An arginine on a helix, long and positively charged, stood among the nonpolar side chains of the site studied here. The target was a phage head-tail joining protein from Oxalobacter, or possibly one domain of it, and the binder was a nanobody. Every structure and binding outcome below is a computer prediction, not a measurement.

Target sequence: MAFTVEQFNAVEKALANGLLEVDYGGKRVRYRSMDELLRVRNLMRSELTASGLISGGNSNRGPAALAIFSRD

Starting nanobody: DVQLVESGGGLVQAGGSLGLSCAASGTISSNAVMGWYRQAPGKQREMVATSIPGYPPTYADSAKGRFTISRDNAKNTVYLQMNSLKPEDTAVYYCNYFYLDSSGGSRNYWGQGTQVTVSS

In silico complex, binder last:
């Protein structure tokens, strides 16, 4: 597993506040656009869901759904 | 840095076929998401097909059943086979490379695009 629930929660917090900068436990990463940040969030969600670390609500949405709305 | 070189675009008659390829070079991860997007004049760029390592490919509804993405990880190359082409498939097709590292850093690269024109 490459990502943690804490990282995912940090991305969700930034999205909720309309911010392009995410604080990953003291390391700040700035993304180029909301589309890129959404791709990041969706990929983290899919991998964590597939590994059972977070609930996907019984969704069949795998990582492939993450690419649908990229505009970068 | 990642460089993407697309090839295979061109002019084709409706009902015809065309194969696109995109070779990635530079600092490449085999775990990157690679795919094809397209943009027609006056429209937003849209996903056509994506390849995520370890998962089945994903297709836009407009491409499903007609287009096939495949990937050769040894060559860091992604392909798009397009069959039964329609005039509405006319667009600039872009290769995309997207990699998210374990620290949350993203690497997102686009090719320069290749024109596909389908005449009726």
């Amino acid at each position: 597993m490459a990502f943690t629930v804490e990282q995912f929660n940090a991305v969700e917090k930034a999205l909720a506040n309309g911010l392009l900068e995410v604080d990953y436990g003291g390391k700040r990463v700035r993304y180029r656009s909301m589309d890129e940040l959404l791709r990041v969030r969706n990929l983290m969600r899919s991998e964590l869901t597939a590994s059972g670390l977070i609930s996907g609500g019984n969704s069949n949405r795998g990582p492939a759904a993450l690419a649908i709305f990229s505009r970068d | 840095d990642v460089q993407l070189v697309e090839s295979g675009g061109g002019l084709v008659q409706a009902g015809g076929s065309l194969g696109l390829s995109c070779a990635a070079s530079g600092t490449i991860s085999s775990n990157a998401v690679m795919g094809w997007y397209r943009q027609a004049p006056g429209k937003q760029r849209e996903m056509v097909a994506t390849s995520i390592p370890g998962y089945p490919p994903t297709y836009a509804d407009s491409a499903k059943g007609r287009f096939t993405i495949s990937r050769d990880n040894a060559k860091n190359t992604v392909y798009l086979q397009m069959n039964s082409l329609k005039p509405e498939d006319t667009a600039v097709y872009y290769c995309n490379y997207f990699y998210l590292d374990s620290s949350g850093g993203s690497r997102n690269y686009w090719g320069q695009g290749t024109q596909v024109t389908v005449s009726s």

Residues are numbered sequentially along each chain, without an antibody numbering scheme. The arginine, Arg39, shared its helix with the target's Glu36, Val40, Leu43, Met44, Ser46 and Glu47. The nanobody met this surface mainly through CDR3, its third binding loop. In each round a script edited the best design so far, called the parent.

## Round 1: positions 100 and 106

The first variant carried p.Leu100Ile + p.Ser106Arg, both in CDR3. Leu100 had rested against the target's Phe3, Val40, Leu43 and Met44, while Ser106 lay on its Tyr31 and hydrogen-bonded to its Glu36. With these edits, affinity was predicted to decrease, and the parent was kept.

The variant could not be placed reliably. Isoleucine branches closer to the backbone than leucine and may have fitted the nonpolar patch poorly, or arginine may have been too large for the serine's space.

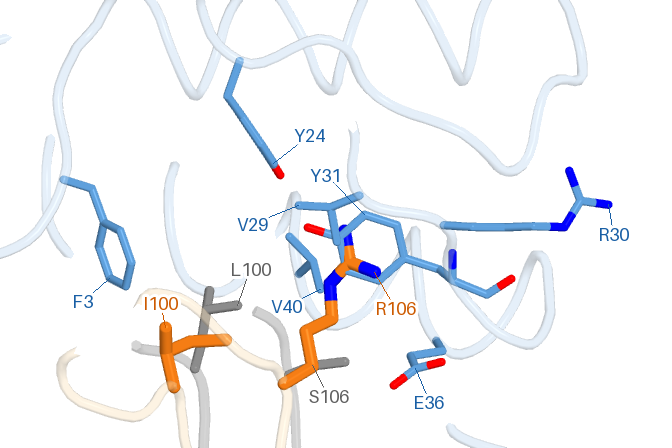
The edits p.Leu100Ile + p.Ser106Arg overlaid on the parent's pose near Phe3, Tyr31, Glu36 and Val40, with old side chains gray, new ones orange and target residues blue. The close-ups each come from a single predicted structure, whose polar contacts are dashed; a bond that most other predictions lack is treated as absent in the text.

## Round 2: position 101

The edit p.Asp101Ser replaced a CDR3 aspartate that only grazed the target's Phe3. The model classified the mutant as affinity-reducing, and it was dropped.

No dependable binding mode emerged. So faint a contact does not explain the loss, though the aspartate may have helped shape the loop.

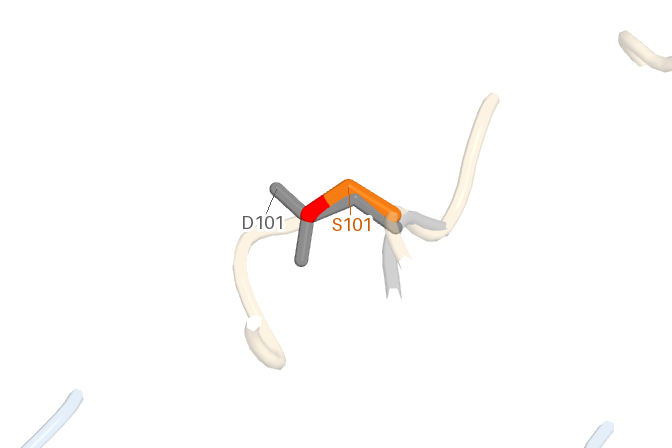
The edit p.Asp101Ser overlaid on the parent's pose, with no target residue near enough to draw.

## Round 3: positions 100 and 101

Next, p.Leu100Pro + p.Asp101Glu altered both the leucine on the target's nonpolar patch and the aspartate beside it. Per the model, the pair probably lowered affinity, so the parent stood.

The complex was left uncertain. Proline restricts the backbone and lacks leucine's reach, making it a plausible cause, but the longer glutamate may have contributed.

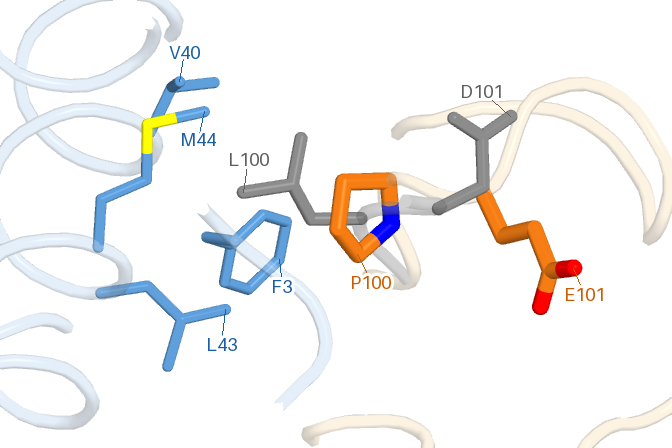
The edits p.Leu100Pro + p.Asp101Glu overlaid on the parent's pose beside the target's Phe3, Val40, Leu43 and Met44.

## Round 4: positions 33 and 106

This round combined p.Val33Ile + p.Ser106Ala. Val33, in CDR1, had scarcely reached the target's Arg39, and Ser106 had contacted its Tyr31 and Glu36. In summary, this was a predicted improvement, and the variant became the parent.

Ile33 packed against the target's Arg39 and Leu43, and Ala106 against its Tyr31 and Glu36, without the serine's hydrogen bond. The pose shifted: Phe98 gained contact with target Glu36, the Pro53 backbone bonded to target Ser46, and Ser103 bonded to target Lys27, while Ser102 lost its backbone bond to target Gln7. Isoleucine's extra carbon may have filled a gap, although this pair alone could not assign the credit.

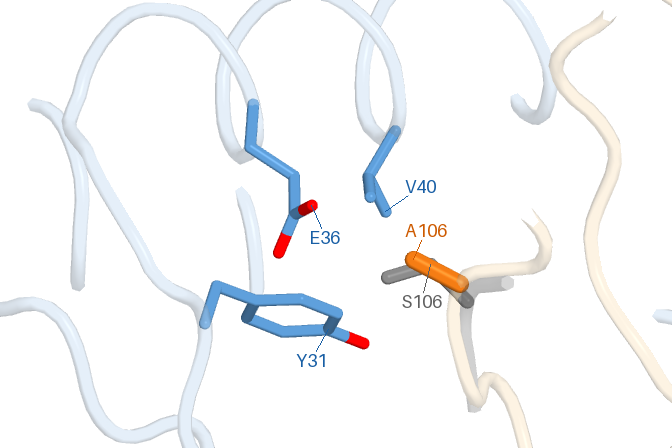
The edit p.Ser106Ala beside the target's Tyr31, Glu36 and Val40.

## Round 5: positions 98 and 99

In p.Phe98Thr + p.Tyr99Leu, two CDR3 aromatics were replaced. Phe98 had spanned the target's Glu36, Arg39, Val40 and Leu43, whereas Tyr99 only brushed Leu43. Affinity was expected to fall sharply, and the variant was discarded.

The model found no convincing arrangement. Small, polar threonine cannot cover the same stretch of helix as a phenyl ring, so position 98 was the likelier source of the loss.

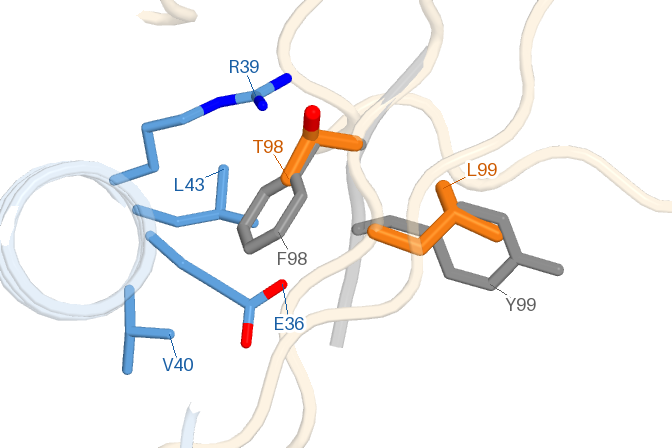
The edits p.Phe98Thr + p.Tyr99Leu overlaid on the parent's pose beside the target's Glu36, Arg39, Val40 and Leu43.

## Round 6: positions 53 and 98

The edits p.Pro53Thr + p.Phe98Ala changed the CDR2 proline whose backbone bonded to the target's Ser46, along with the same broadly packed ring. The predicted classification was strongly affinity-reducing, and neither edit was kept.

Again the pose was unresolved. Alanine leaves only a methyl group where the ring had been. Two large losses now pointed to Phe98, although each involved a second edit.

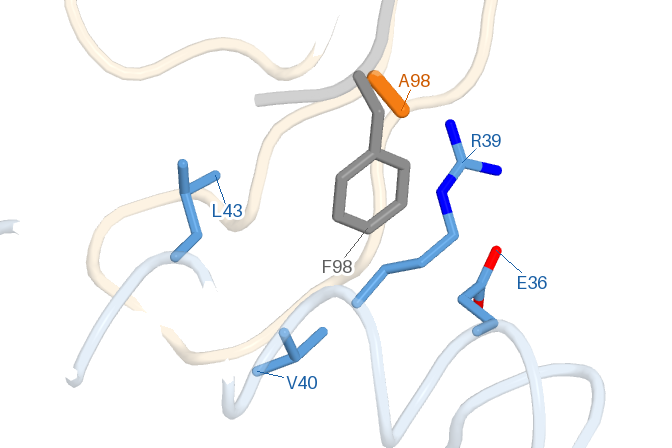
The edit p.Phe98Ala overlaid on the parent's pose beside the target's Glu36, Arg39, Val40 and Leu43.

## Round 7: position 33

The reversion p.Ile33Val shortened the side chain lying on the target's Arg39 and Leu43, leaving Ala106 in place. According to the model, it probably lowered affinity a great deal, so Ile33 stayed.

The binder no longer had a well-defined position. This edit isolated the value of a single carbon, which probably let the side chain reach the helix. It also showed that Ala106 alone did not account for the predicted gain in round 4.

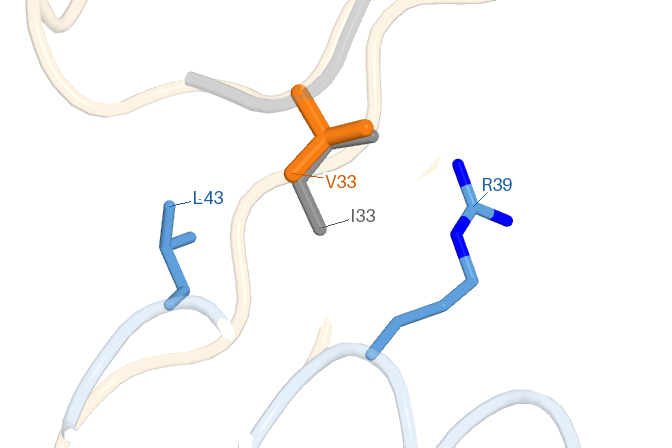
The edit p.Ile33Val overlaid on the parent's pose beside the target's Arg39 and Leu43.

## Round 8: position 101

With p.Asp101Asn, the aspartate at the edge of the target's Phe3 became an amide. The computed result was essentially neutral, and the parent was retained.

Asn101 made the same marginal contact. Since asparagine was tolerated and serine, in an earlier parent, was not, shape may have mattered more here than charge.

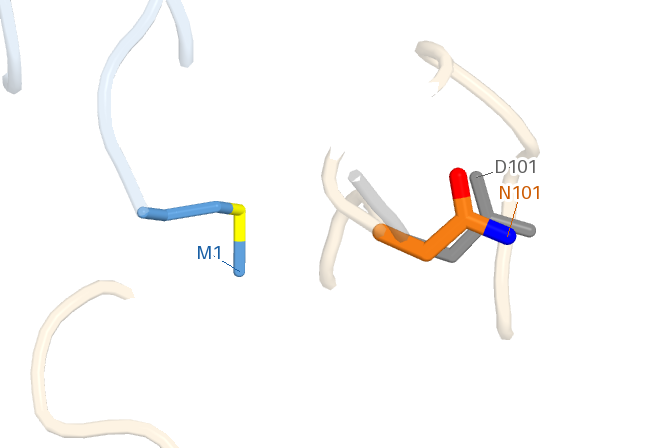
The edit p.Asp101Asn near the target's Met1.

## Round 9: position 33

The edit p.Ile33Leu exchanged the residue against the target's Arg39 and Leu43 for its isomer. Affinity was predicted to decrease, and the edit was set aside.

No pose could be trusted. Leucine has the same volume but branches one carbon farther out, suggesting that the position needed isoleucine's shape as well as its size.

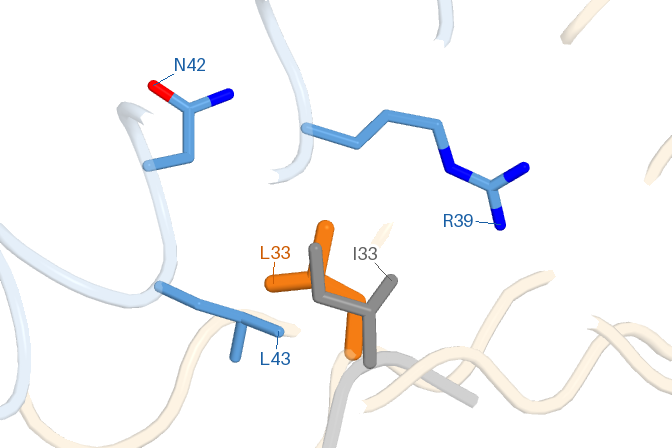
The edit p.Ile33Leu beside the target's Arg39, Asn42 and Leu43.

## Round 10: positions 33 and 103

Two rings were introduced by p.Ile33Phe + p.Ser103Phe. Ile33 had packed on the target's Arg39 and Leu43, and Ser103 had touched and hydrogen-bonded to its Lys27. The model classed this mutant as strongly affinity-reducing, leaving the parent unchanged.

The docking was indeterminate. A ring may have crowded position 33, where even leucine was disfavored, and the side chain of Phe103 could not replace the serine's hydroxyl.

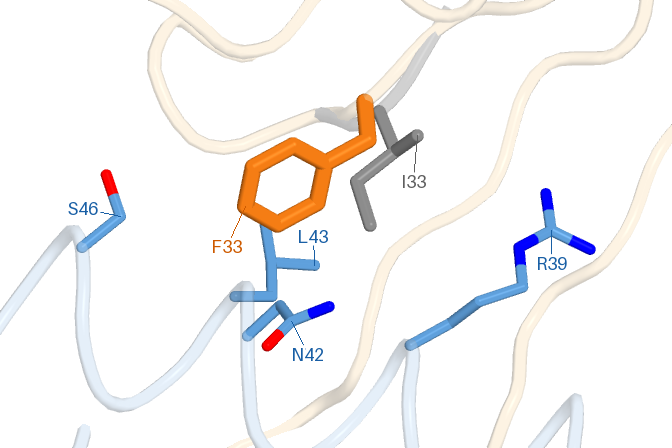
The edit p.Ile33Phe overlaid on the parent's pose beside the target's Arg39, Asn42, Leu43 and Ser46.

## Round 11: positions 55 and 100

The pair p.Tyr55Glu + p.Leu100Ile changed a CDR2 tyrosine that skimmed the target's Arg45, Ser46 and Thr49, and the leucine on its nonpolar patch. Per the model, affinity probably dropped steeply, and the pair was rejected.

No credible complex was obtained. All three variants lacking Leu100 had fared worse, consistent with a need for its shape, though none changed it alone. The new charge at position 55 may also have been costly.

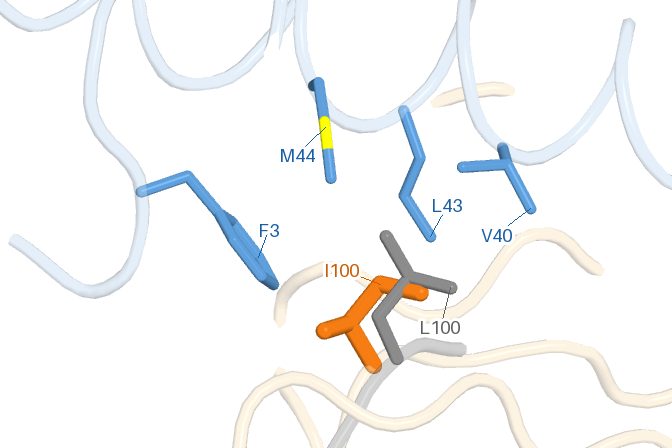
The edit p.Leu100Ile overlaid on the parent's pose beside the target's Phe3, Val40, Leu43 and Met44.

## Round 12: positions 55 and 99

In p.Tyr55His + p.Tyr99Ser, both tyrosines had been peripheral, Tyr55 near the target's Arg45, Ser46 and Thr49 and Tyr99 near its Leu43. Overall this was a predicted setback, and the parent remained.

The binding mode became unclear, which such light contacts do not readily explain. Either tyrosine might have been responsible.

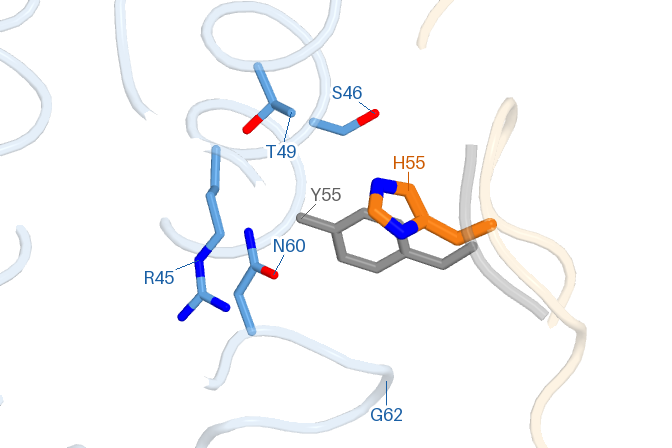
The edit p.Tyr55His overlaid on the parent's pose near the target's Arg45, Ser46 and Thr49.

## Round 13: positions 99 and 102

The edits p.Tyr99Gly + p.Ser102Tyr removed one CDR3 ring and added another. Tyr99 had just reached the target's Leu43, and Ser102 had no consistent partner. Affinity was expected to increase, and this variant became the parent.

Tyr102 packed against the target's Met1, Ala2, Phe3 and Glu47, hydrogen-bonded to Glu47, and bonded through its backbone to Gln7. Gly99 stayed marginal, and Ser103 lost its bond to target Lys27. Tyrosine, a nonpolar ring with a polar tip, probably suited this mixed surface, although glycine's flexibility may have helped the loop settle.

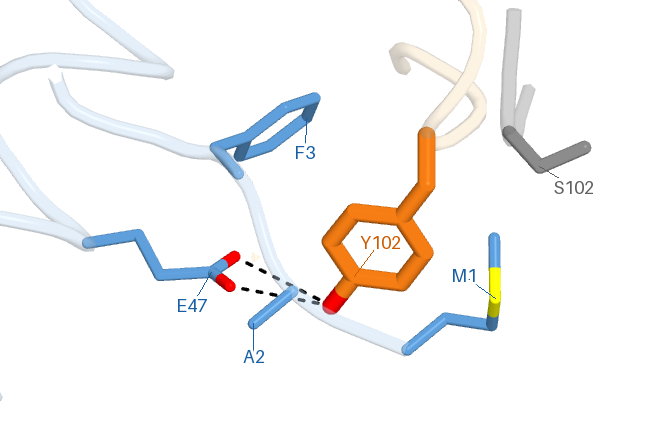
The edit p.Ser102Tyr beside the target's Met1, Ala2, Phe3 and Glu47.

## Round 14: position 52

The edit p.Ile52Leu altered a CDR2 residue resting on the target's Asn42. The mutant was computed to be strongly affinity-reducing and was not carried forward.

The model could not settle on a pose. As at position 33, moving the branch point may have spoiled a close fit or disturbed the loop.

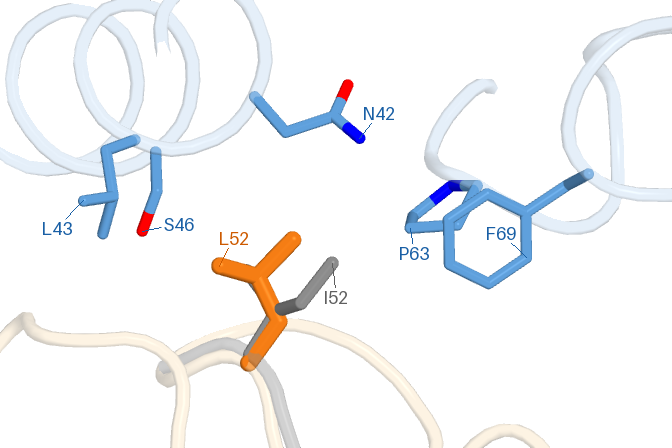
The edit p.Ile52Leu overlaid on the parent's pose near the target's Asn42, Leu43 and Ser46.

## Round 15: position 96

At the base of CDR3, p.Asn96Arg replaced an asparagine that hydrogen-bonded to the target's Arg39. The model indicated that this probably lowered affinity greatly, so Asn96 was kept.

There was no reliable pose to inspect. The edit exchanged a hydrogen-bond acceptor for a bulky positive group facing another positive group, so repulsion and crowding were both likely.

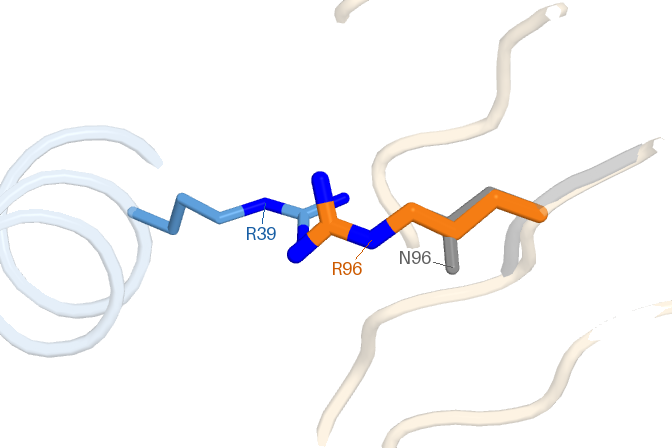
The edit p.Asn96Arg overlaid on the parent's pose beside the target's Arg39.

## Round 16: positions 31 and 102

Then came p.Asn31Arg + p.Tyr102Ser. The binder's Asn31, in CDR1, had hydrogen-bonded to the target's Glu47 and Leu43 backbone, while Tyr102 covered the target's N-terminus and bonded to its Gln7 and Glu47. In sum, this was a large predicted setback, and the parent stood.

The pose shifted. Arg31 lay against target Glu47 without the asparagine's bonds, Ser102 merely grazed target Met1 and Gln7, and Phe98 came away from target Leu43. This supported a role for Tyr102, but the loss could not be divided between the edits.

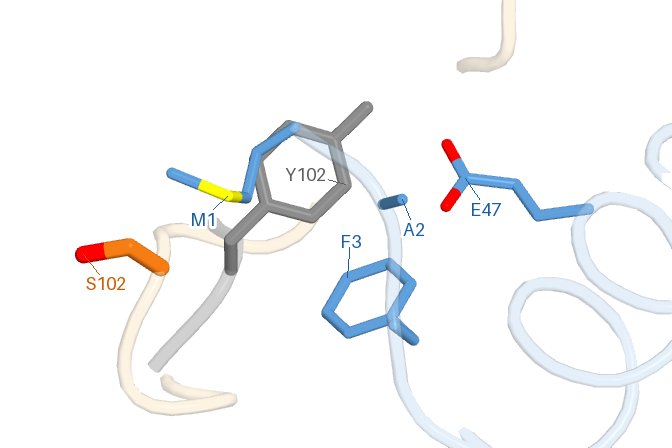
The edit p.Tyr102Ser near the target's Met1, Ala2, Phe3 and Glu47.

## Round 17: position 29

The edit p.Ser29Phe enlarged a CDR1 residue that had no lasting contact with the target. With this change, affinity was predicted to increase, and the variant became the parent.

Phe29 made no steady contact either, and the binder's Asn31 lost its bond to the backbone of target Leu43. The contacts therefore do not explain the gain; an effect on the conformation of CDR1 is one possibility.

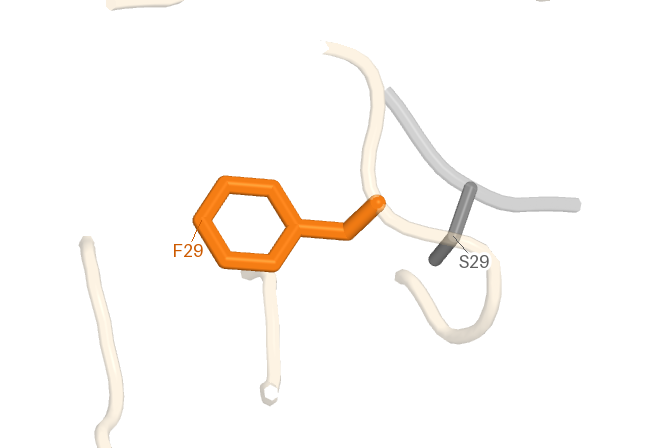
The edit p.Ser29Phe, with no target residue near enough to draw.

## Round 18: positions 53 and 108

In p.Pro53Thr + p.Asn108Asp, the proline had bonded through its backbone to the target's Ser46, and the CDR3 asparagine had lightly touched its Arg39. The predicted classification was affinity-reducing, and the parent was retained.

Thr53 preserved the backbone bond, Asp108 formed a salt bridge with target Arg39, and Ile52 gained contact with target Leu43. These additions do not explain the decline. Losing proline's rigidity, or stripping water from the new charge, may have outweighed them.

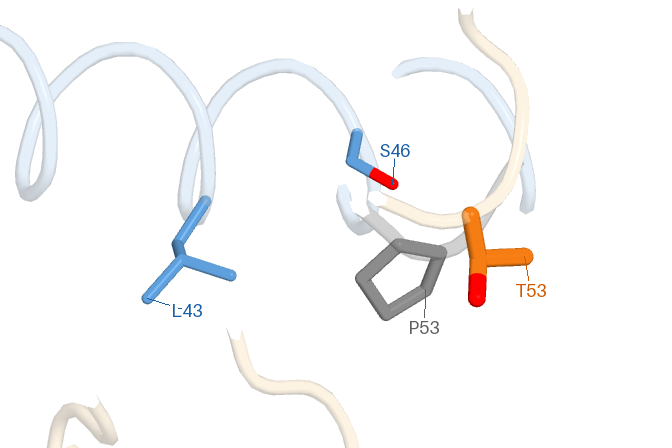
The edit p.Pro53Thr beside the target's Leu43 and Ser46.

## The resulting design

The best design was that of round 17, carrying p.Ser29Phe + p.Val33Ile + p.Tyr99Gly + p.Ser102Tyr + p.Ser106Ala. Its predicted binding was far better than that of the starting nanobody, although the modelled interface was only moderately certain.

Final nanobody: DVQLVESGGGLVQAGGSLGLSCAASGTIFSNAIMGWYRQAPGKQREMVATSIPGYPPTYADSAKGRFTISRDNAKNTVYLQMNSLKPEDTAVYYCNYFGLDYSGGARNYWGQGTQVTVSS

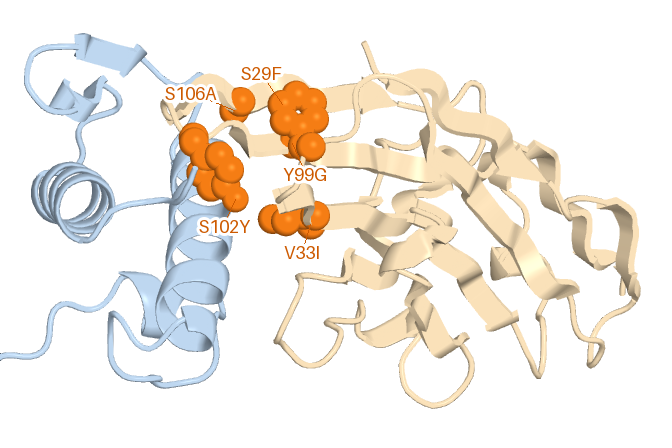
The whole final complex, with the target pale blue, the binder pale orange and the side chains that differ from the start as orange spheres.

The predictions favored closely fitted nonpolar side chains along the target's helix: Ile33 on Arg39 and Leu43, Phe98 across Glu36 to Leu43, and Leu100 on Phe3, Val40, Leu43 and Met44. The evidence was firmest for Ile33, since the other two were changed only in pairs. Around this core, the favored binder had Tyr102 bridging the target's N-terminus and Glu47, a small Ala106 against target Tyr31 and Glu36, and a neutral acceptor, Asn96, for target Arg39. The backbones of Pro53, Tyr102 and Gly104 bonded to the target's Ser46, Gln7 and Tyr31, respectively. Ile52, Tyr55 and Phe29 were also preferred, the last for no evident reason.

The predictions argued against shrinking the aromatics at positions 98 and 102, exchanging isoleucine and leucine at 33, 52 or 100, and placing a positive charge opposite the target's Arg39. Even a salt bridge to that arginine did not guarantee a gain in computed affinity.